The site on this zinicin-like metallopeptidase from Eubacteriales mixes two kinds of chemistry. Leucines and a proline offer nonpolar surface that is favorable to bury, but they lie among arginines, glutamates and aspartates that prefer water or an opposite charge. A binder, here a 64-residue minibinder, has to accommodate both. All structures and binding outcomes below are computed predictions, not experimental measurements.

Target sequence: MNAFPDEERFTQILTECADELPDGLFDQLNLGIHVSPMVRTSEASQPQQALYVLGEYRKDAMGRSIVIYYGSFARLFSHLSEEALRSRMRETLRHELRHHLEHQGGEYDLEWEDHLQMEEYRARLQKK

Starting binder sequence: GFKLIDSSPLMKIYKSDEGYLLGLKLYGETQYVFAKDDREFIKKAKESLMLLDKADRDEEAARQ

Computed backbone of the complex, before any changes:
């Protein structure tokens, strides 16, 4: 009999997935990674077909976080072995982490553009 | 030289004056990717997550 893990076991599995990667990839994820008991559905859901949200990358004035929706996993993946469930959780966590890295990359791009604009401005000021 | 600054089971990060080396554990072997600065490091780290996902899927399929 394969029971779906409770929230405590689910959290342990998620922690193990996160620990597969170096701490540095989570830099500036100051609000951390959270497990929510909610079942989260997409606004694109229709009455006949729920579209579940498994994870979310959040960025607001307080910082950056990742949320993994235990309730959504329980609804969508209750039939999977724990090993297969771990694989789906790993994929979801890494998907959200890629969003985090994308936002950091965008910040570096903007800083680089500002730097180039300032160098061009300084060069024009020194032209005789 | 490159010095180890961060380590995990699937990825190790090395830093030097020349940039970063990312050591990825793929298919039982370590493969290395170089990034010359912080901007490239972020891009290479993101690409590395995609490679790790592919390796996981390939190994999962081989077990079946």
């Amino acid at each position: 009999m394969n029971a779906f893990p409770d929230e405590e076991r689910f959290t342990q599995i998620l922690t193990e997935c996160a620990d597969e990667l170096p701490d540095g990839l989570f830099d500036q994820l100051n609000l951390g990674i959270h497990v929510s008991p909610m079942v989260r559905t997409s606004e694109a859901s229709q009455p006949q077909q729920a579209l579940y949200v498994l994870g979310e990358y959040r960025k607001d004035a307080m910082g950056r976080s990742i949320v993994i929706y235990y309730g959504s996993f329980a609804r969508l993946f209750s039939h999977l072995s724990e090993e297969a469930l771990r694989s789906r959780m790993r994929e979801t966590l890494r998907h959200e982490l890629r969003h985090h890295l994308e936002h950091q990359g965008g910040e570096y791009d903007l800083e680089w553009e500002d730097h180039l604009q300032m160098e061009e401005y300084r060069a024009r000021l020194q032209k005789k | 030289g490159f010095k180890l600054i961060d380590s995990s089971p699937l990825m190790k990060i090395y830093k030097s004056d020349e940039g970063y080396l990312l050591g990825l554990k793929l298919y039982g072997e370590t493969q290395y990717v170089f990034a010359k600065d912080d901007r490239e490091f972020i891009k290479k780290a993101k690409e590395s997550l995609m490679l790790l996902d592919k390796a996981d899927r390939d190994e999962e399929a081989a077990r079946q």

The binder's first two strands and the loop between them meet the target around Glu20 to Leu25, while its helix runs along the target's Arg88 to Asp109. Each mutant is compared with the reference, the best design so far, which is initially the starting binder.

## Mutant 1: position 54

Glutamate goes in place of Lys54, a binder helix residue with no steady target contact. The charge reversal is predicted to be harmless, but brings no gain, and the reference stays. Glu54 also finds no partner, which probably explains the indifference.

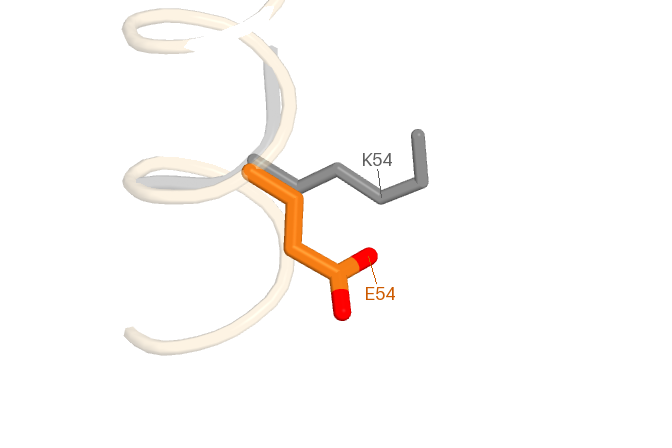
Glutamate in place of Lys54, with no target residue near enough to draw; close-ups show the old side chain in gray, the new one in orange and target residues in blue. Throughout, dashed lines are the polar contacts of just the one model drawn; a bond that most other predictions lack is treated as absent in the text.

## Mutant 2: position 26

The binder's third strand receives phenylalanine in place of Leu26, which has no lasting contact with the target. This is predicted to be harmful and is not kept. Phe26 makes no steady contact either, so the interface offers no explanation; the ring may fit the binder's own fold less well.

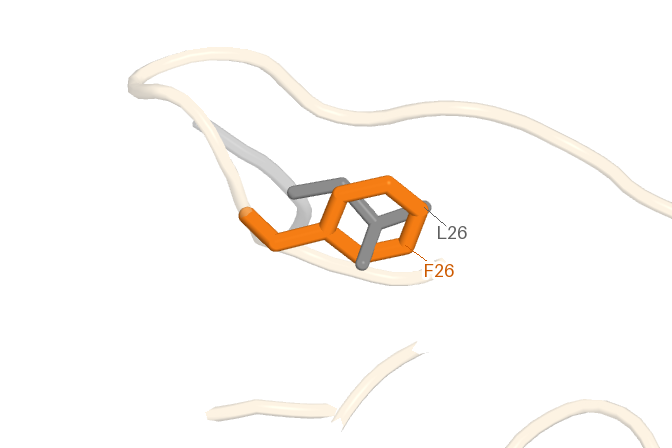
Phenylalanine in place of Leu26, with no target residue close enough to show.

## Mutant 3: position 49

Leu49, in the binder's helix, rests against the target's Leu21, Leu97 and Arg98. Arginine in its place is predicted to be very harmful and is dropped. The mutant cannot be placed reliably on the target. A long, positive side chain is probably a poor match for a leucine-lined pocket bordered by arginines.

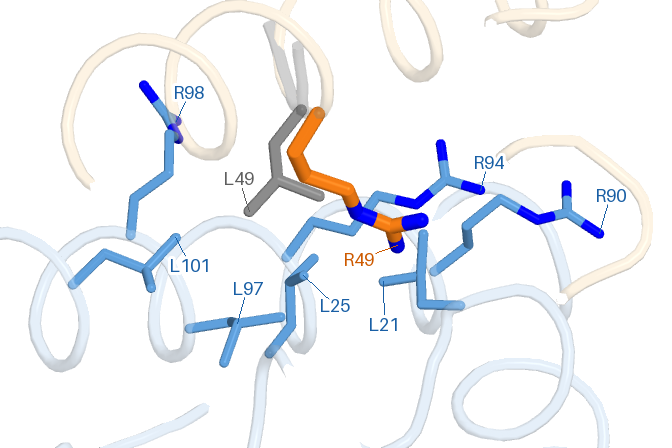
Arginine in place of Leu49, overlaid on the earlier pose, among the target's Leu21, Leu25, Arg94, Leu97, Arg98 and Leu101.

## Mutant 4: position 53

Next comes tyrosine in place of Asp53, a binder helix residue that forms a salt bridge with the target's Arg94. The prediction is of severe harm, and the reference stands. No dependable binding arrangement emerges. The substitution both removes a charge and adds a bulky ring in polar surroundings, so the lost bridge need not be the cause.

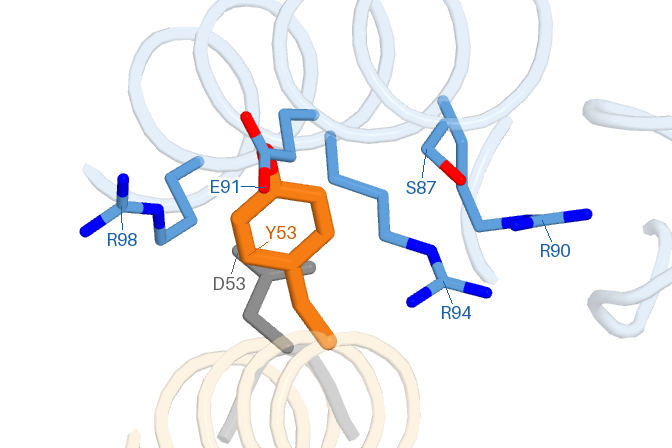
Tyrosine in place of Asp53, superimposed on the earlier pose, near the target's Arg90, Glu91, Arg94 and Arg98.

## Mutant 5: position 46

This mutant has isoleucine in place of Lys46, which reaches from the binder's helix across the target's Arg98, Leu101 and Glu102. It is predicted to be helpful and becomes the reference. Ile46 touches the same residues, and the binder's Arg63 gains a distant salt bridge to the target's Glu83. Isoleucine probably covers Leu101 and the nonpolar stems of its neighbors without bringing a positive charge close to Arg98.

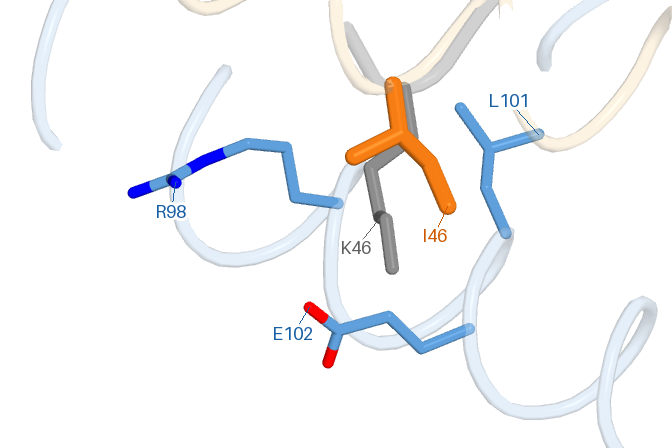
Isoleucine in place of Lys46, beside the target's Arg98, Leu101 and Glu102.

## Mutant 6: position 44

Lys44 of the binder's helix has no steady partner on the target. Tyrosine in its place is predicted to be harmless, with no advantage, and is not adopted. Yet Tyr44 lies against the target's Tyr121 and hydrogen-bonds to its Arg124, while the binder's Gln31 and Val33 reach the target's Leu125, and Val33 also meets Tyr121. These contacts involve the target's tail end, which may be too mobile to reward them.

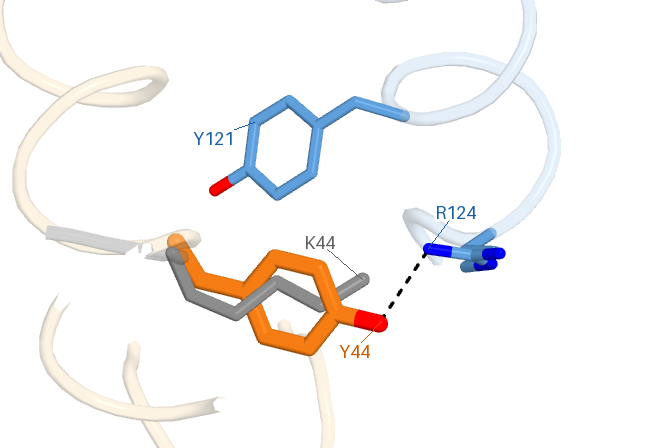
Tyrosine in place of Lys44, with the old binder overlaid on the new pose, beside the target's Tyr121 and Arg124.

## Mutant 7: position 50

The binder's helix takes lysine in place of Met50, which only grazes the target's Arg98. The substitution is predicted to make little difference and is set aside. Lys50 lies along Arg98 despite their like charges, perhaps because its tip can turn toward water.

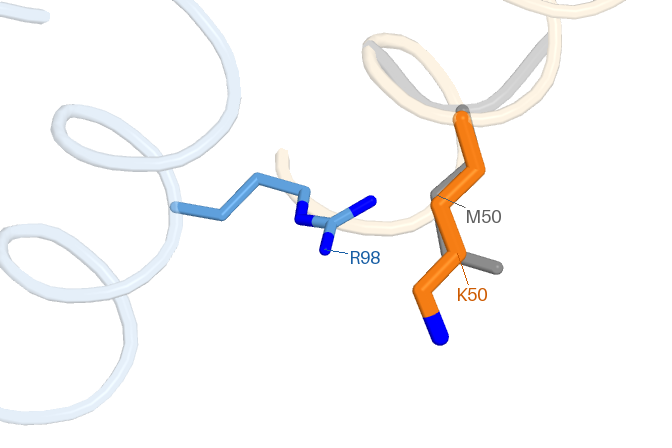
Lysine in place of Met50, next to the target's Arg98.

## Mutant 8: position 39

Arg39, early in the binder's helix, leans on the target's Tyr108 and pairs with its Asp109. With glutamate in its place, the effect is predicted to be harmful, so arginine remains. Glu39 still touches Tyr108, but the salt bridge is gone. Setting one acid near another is the likely cost.

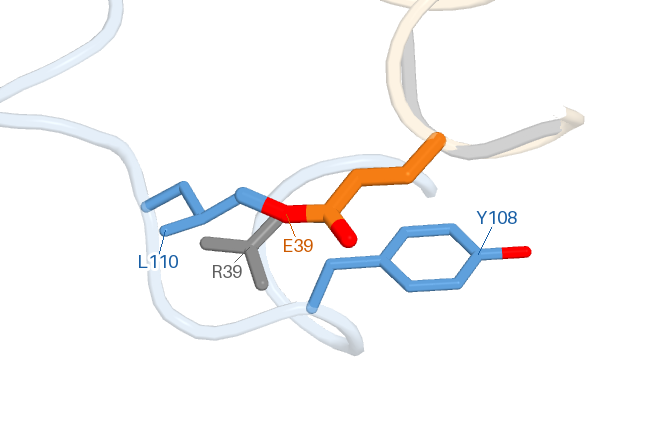
Glutamate in place of Arg39, with the old binder laid over the new pose, near the target's Tyr108 and Leu110.

## Mutant 9: position 31

The binder's fourth strand gets glutamate in place of Gln31, which makes no steady target contact in the reference. This is predicted to be helpful, and the mutant, carrying Ile46 and Glu31, becomes the reference. Glu31 has no steady target partner either, so contacts do not account for the gain. The added charge might act within the binder or at long range.

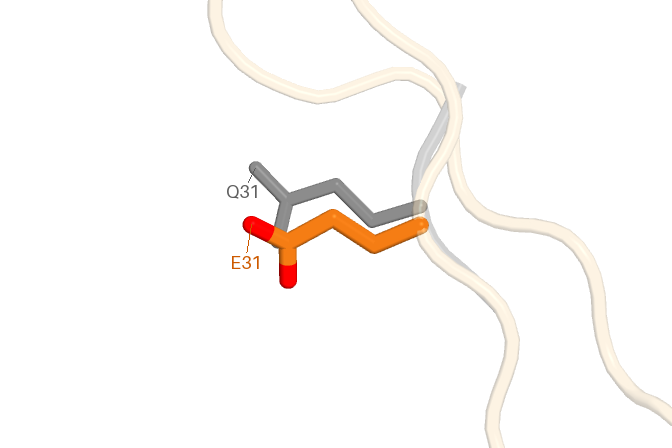
Glutamate in place of Gln31, with no target residue within drawing range.

## Mutant 10: position 6

Asp6, on the binder's first strand, touches the target's Pro22 and hydrogen-bonds to the backbone of its Gly24. Isoleucine in its place is predicted to be very harmful and is rejected. Ile6 keeps the proline contact but cannot form that hydrogen bond. It probably shields a polar backbone group from water while offering no replacement partner.

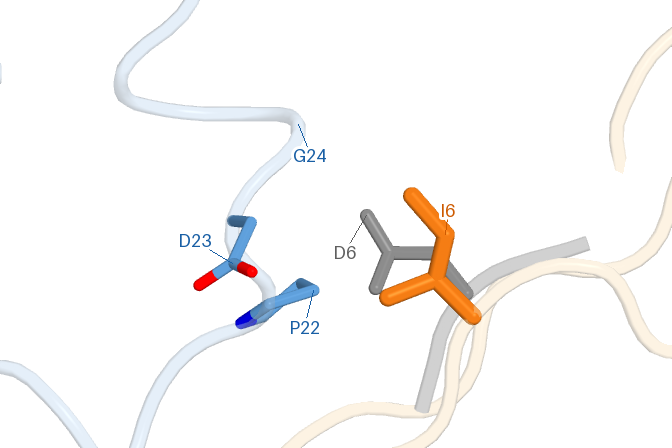
Isoleucine in place of Asp6, beside the target's Pro22, Asp23 and Gly24.

## Mutant 11: position 46

Lysine returns to the binder in place of Ile46, which covers the target's Arg98, Leu101 and Glu102. The reversal is predicted to be harmful, and isoleucine stays. Lys46 keeps those neighbors and even forms a salt bridge with Glu102, but the binder's Phe41 loses touch with the target's Leu25. An exposed ion pair appears to be worth less here than nonpolar packing.

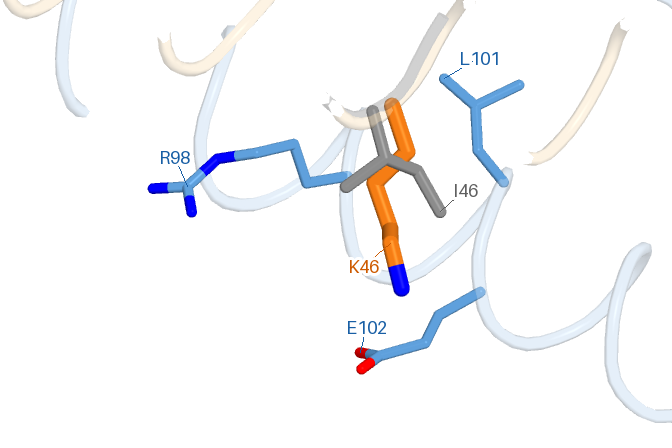
Lysine in place of Ile46, with the target's Arg98, Leu101 and Glu102.

## Mutant 12: position 49

Tyrosine is tried in place of the binder's Leu49, which nestles among the target's Leu21, Leu97 and Arg98. Predicted to be severely harmful, it is discarded. As with arginine, the mutant has no trustworthy placement on the target. Both replacements are larger and more polar than leucine, suggesting a snug, nonpolar pocket.

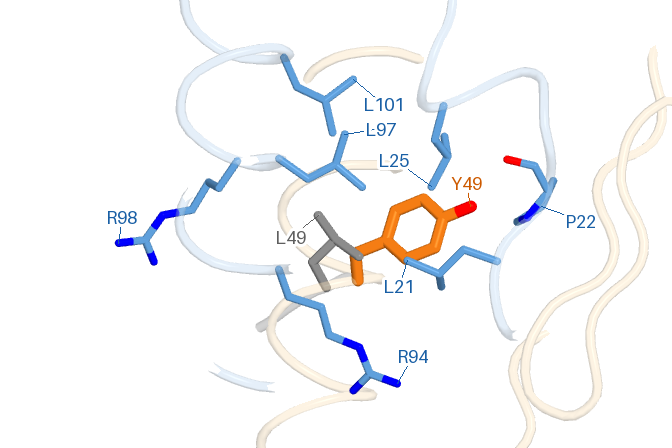
Tyrosine in place of Leu49, overlaid on the earlier pose, among the target's Leu21, Pro22, Leu25, Leu97, Arg98 and Leu101.

## Mutant 13: position 44

Tyrosine in place of the binder's Lys44, still without a steady target partner, is now tested with Ile46 and Glu31 present. Again it is predicted to be harmless without helping, and lysine stays. Tyr44 meets the target's Tyr121 and hydrogen-bonds to its Arg124, and the binder's Leu52 reaches the target's Arg94. Extra contacts evidently need not mean stronger predicted binding.

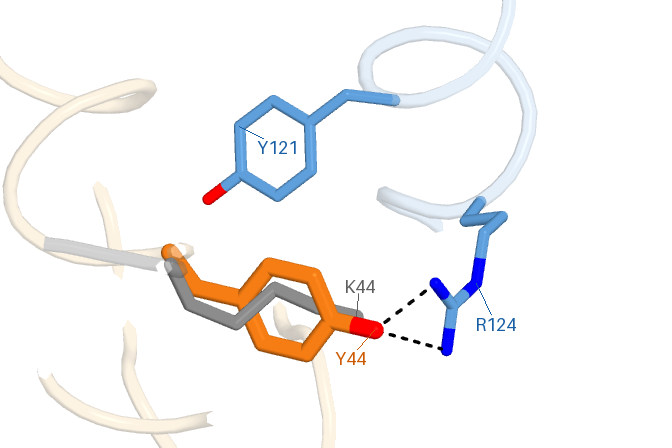
Tyrosine in place of Lys44, with the old binder superimposed on the new pose, near the target's Tyr121 and Arg124.

## Mutant 14: position 54

The present reference receives glutamate in place of Lys54, which still has no steady target contact. The predicted effect is negligible, and nothing is carried forward. Glu54 likewise stays clear of the target, consistent with a position that accepts either charge.

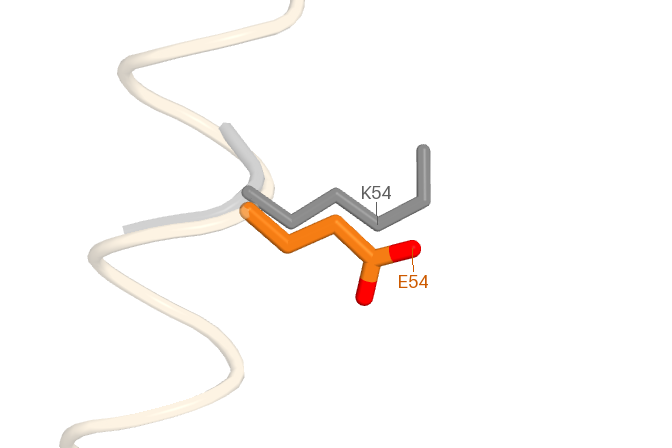
Glutamate in place of Lys54, with no target residue near enough to appear.

## Mutant 15: position 6

Here arginine stands in place of the binder's Asp6, which contacts the target's Pro22 and the backbone of Gly24. This is predicted to be harmful, though less so than isoleucine, and aspartate is retained. Arg6 gives up those contacts for a salt bridge with the target's Asp23. The bridge may partly compensate, but both substitutions point to the value of the backbone hydrogen bond.

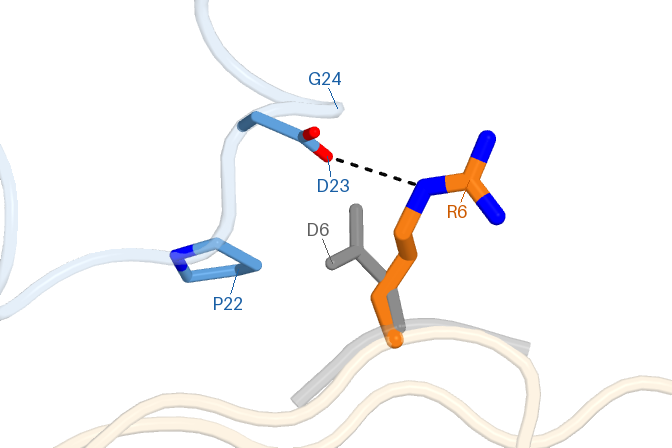
Arginine in place of Asp6, near the target's Pro22, Asp23 and Gly24.

## Mutant 16: position 50

The binder's Met50 lies against the target's Arg98. Glutamate in its place is predicted to be harmless but no improvement, so the reference holds. Glu50 forms a salt bridge with Arg98, while the binder's Arg39 slips off the target's Tyr108. Since methionine, lysine and glutamate fare alike, the position is probably too exposed for charge to matter much.

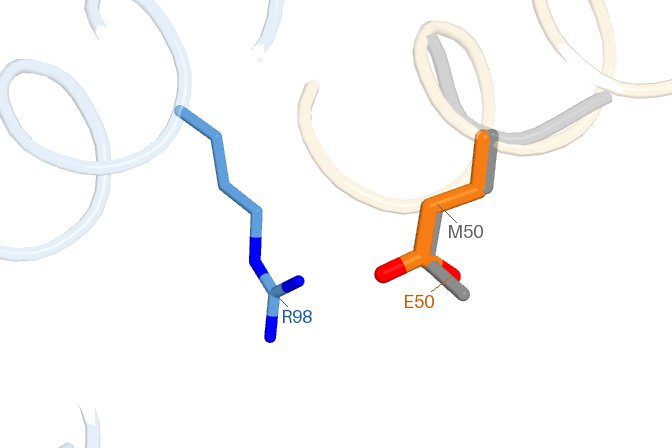
Glutamate in place of Met50, beside the target's Arg98.

## Mutant 17: position 13

The binder's second strand takes tryptophan in place of Ile13, which touches the target's Pro22. The substitution is predicted to be harmful and is left behind. Trp13 spreads over the target's Pro22, Gly24 and Leu25, but the binder's Phe41 loses its own contact with Leu25. Farther off, the binder's Leu52 and Arg57 reach the target's Arg94 and Glu91, respectively. The large ring may displace existing packing and shift the binder.

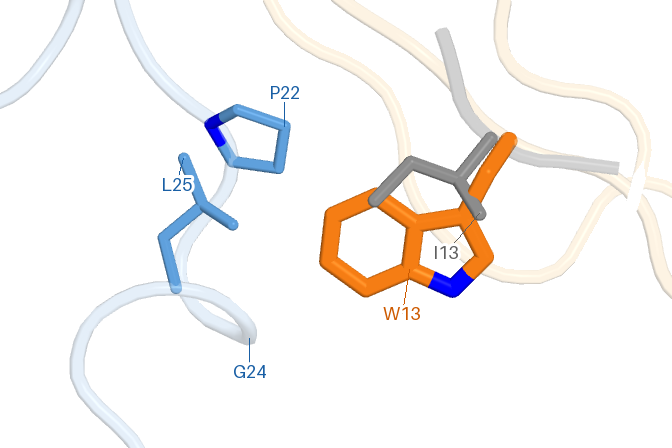
Tryptophan in place of Ile13, against the target's Pro22, Gly24 and Leu25.

## Mutant 18: position 48

Ser48, in the binder's helix, has no steady target contact. Tyrosine in its place is predicted to be helpful, giving a new reference. Tyr48 only brushes the target's Leu21, but the binder's Leu10 now touches that leucine too, and its Leu52 meets the target's Arg94. The ring may fill space at the edge of the nonpolar patch and settle its neighbors. The binder's Asp53 loses its salt bridge to Arg94, which suggests that bulk, more than the lost bridge, was the difficulty with Tyr53.

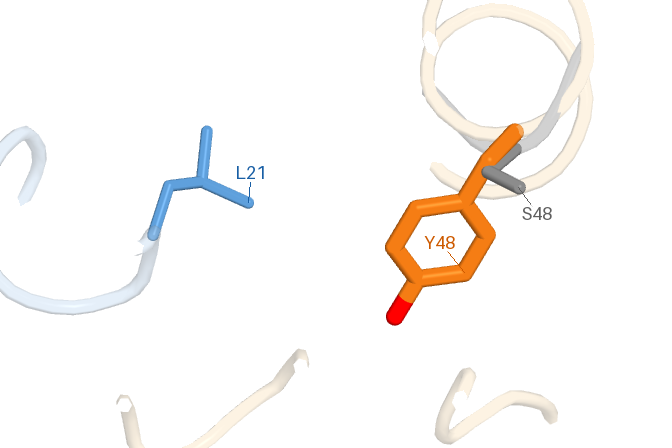
Tyrosine in place of Ser48, near the target's Leu21.

## Mutant 19: position 45

Serine goes in place of Ala45, a binder helix residue in light contact with the target's Leu25 and Leu101. It is predicted to be harmless, without benefit, and alanine stays. Ser45 skims the same leucines, probably because it is nearly as small.

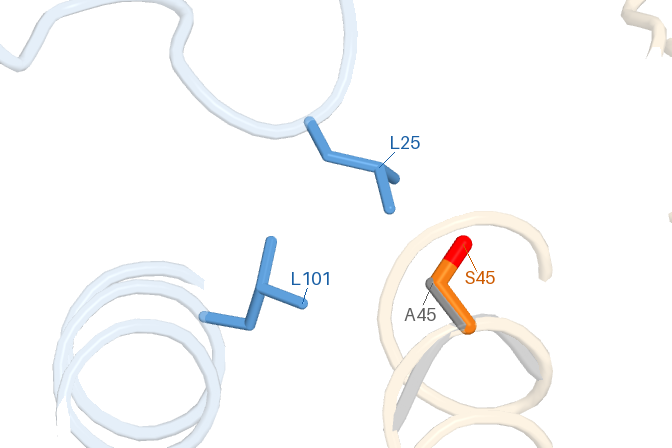
Serine in place of Ala45, beside the target's Leu25 and Leu101.

## What the target asks of a binder

The best design carries Glu31, Ile46 and Tyr48. It is predicted to bind far better than the starting binder, and its interface is modelled with confidence.

Final binder sequence: GFKLIDSSPLMKIYKSDEGYLLGLKLYGETEYVFAKDDREFIKKAIEYLMLLDKADRDEEAARQ

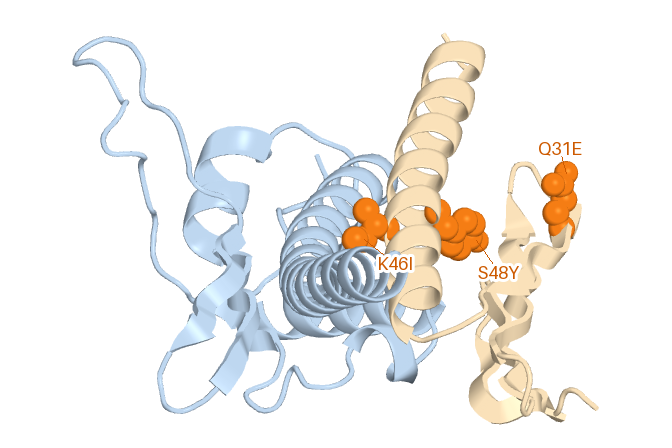
The final complex, with the target in pale blue, the binder in pale orange and side chains that differ from the start as orange spheres.

The predictions favor compact nonpolar side chains over the target's leucines and proline: binder Leu49 against Leu21 and Leu97, Ile46 against Leu101, and Ile13 against Pro22. The binder's Met11, Phe41 and Ile42 extend this surface, though they are not varied here, and there is room for tyrosine at binder position 48.

Around that center, the predictions favor particular polar partners. Binder Asp6 hydrogen-bonds to the target's backbone at Asp23 and Gly24, and binder Arg39 pairs with the target's Asp109. Also present, but untested, are hydrogen bonds from binder Ser8 and Leu10 to the target's Glu20 backbone, and salt bridges from binder Asp56, Arg57 and Glu60 to the target's Arg94, Glu91 and Arg88, respectively. Glutamate is favored at binder position 31 for reasons the contacts leave open, while positions 44, 45, 50 and 54 tolerate the substitutions tried.

The predictions argue against larger, more polar residues at binder position 49, aromatic rings at 13, 26 and 53, lysine at 46, an acid at 39, and giving up the backbone hydrogen bond at 6. A new salt bridge or a broader contact is no assurance of better predicted binding, especially when it costs an interaction already in place.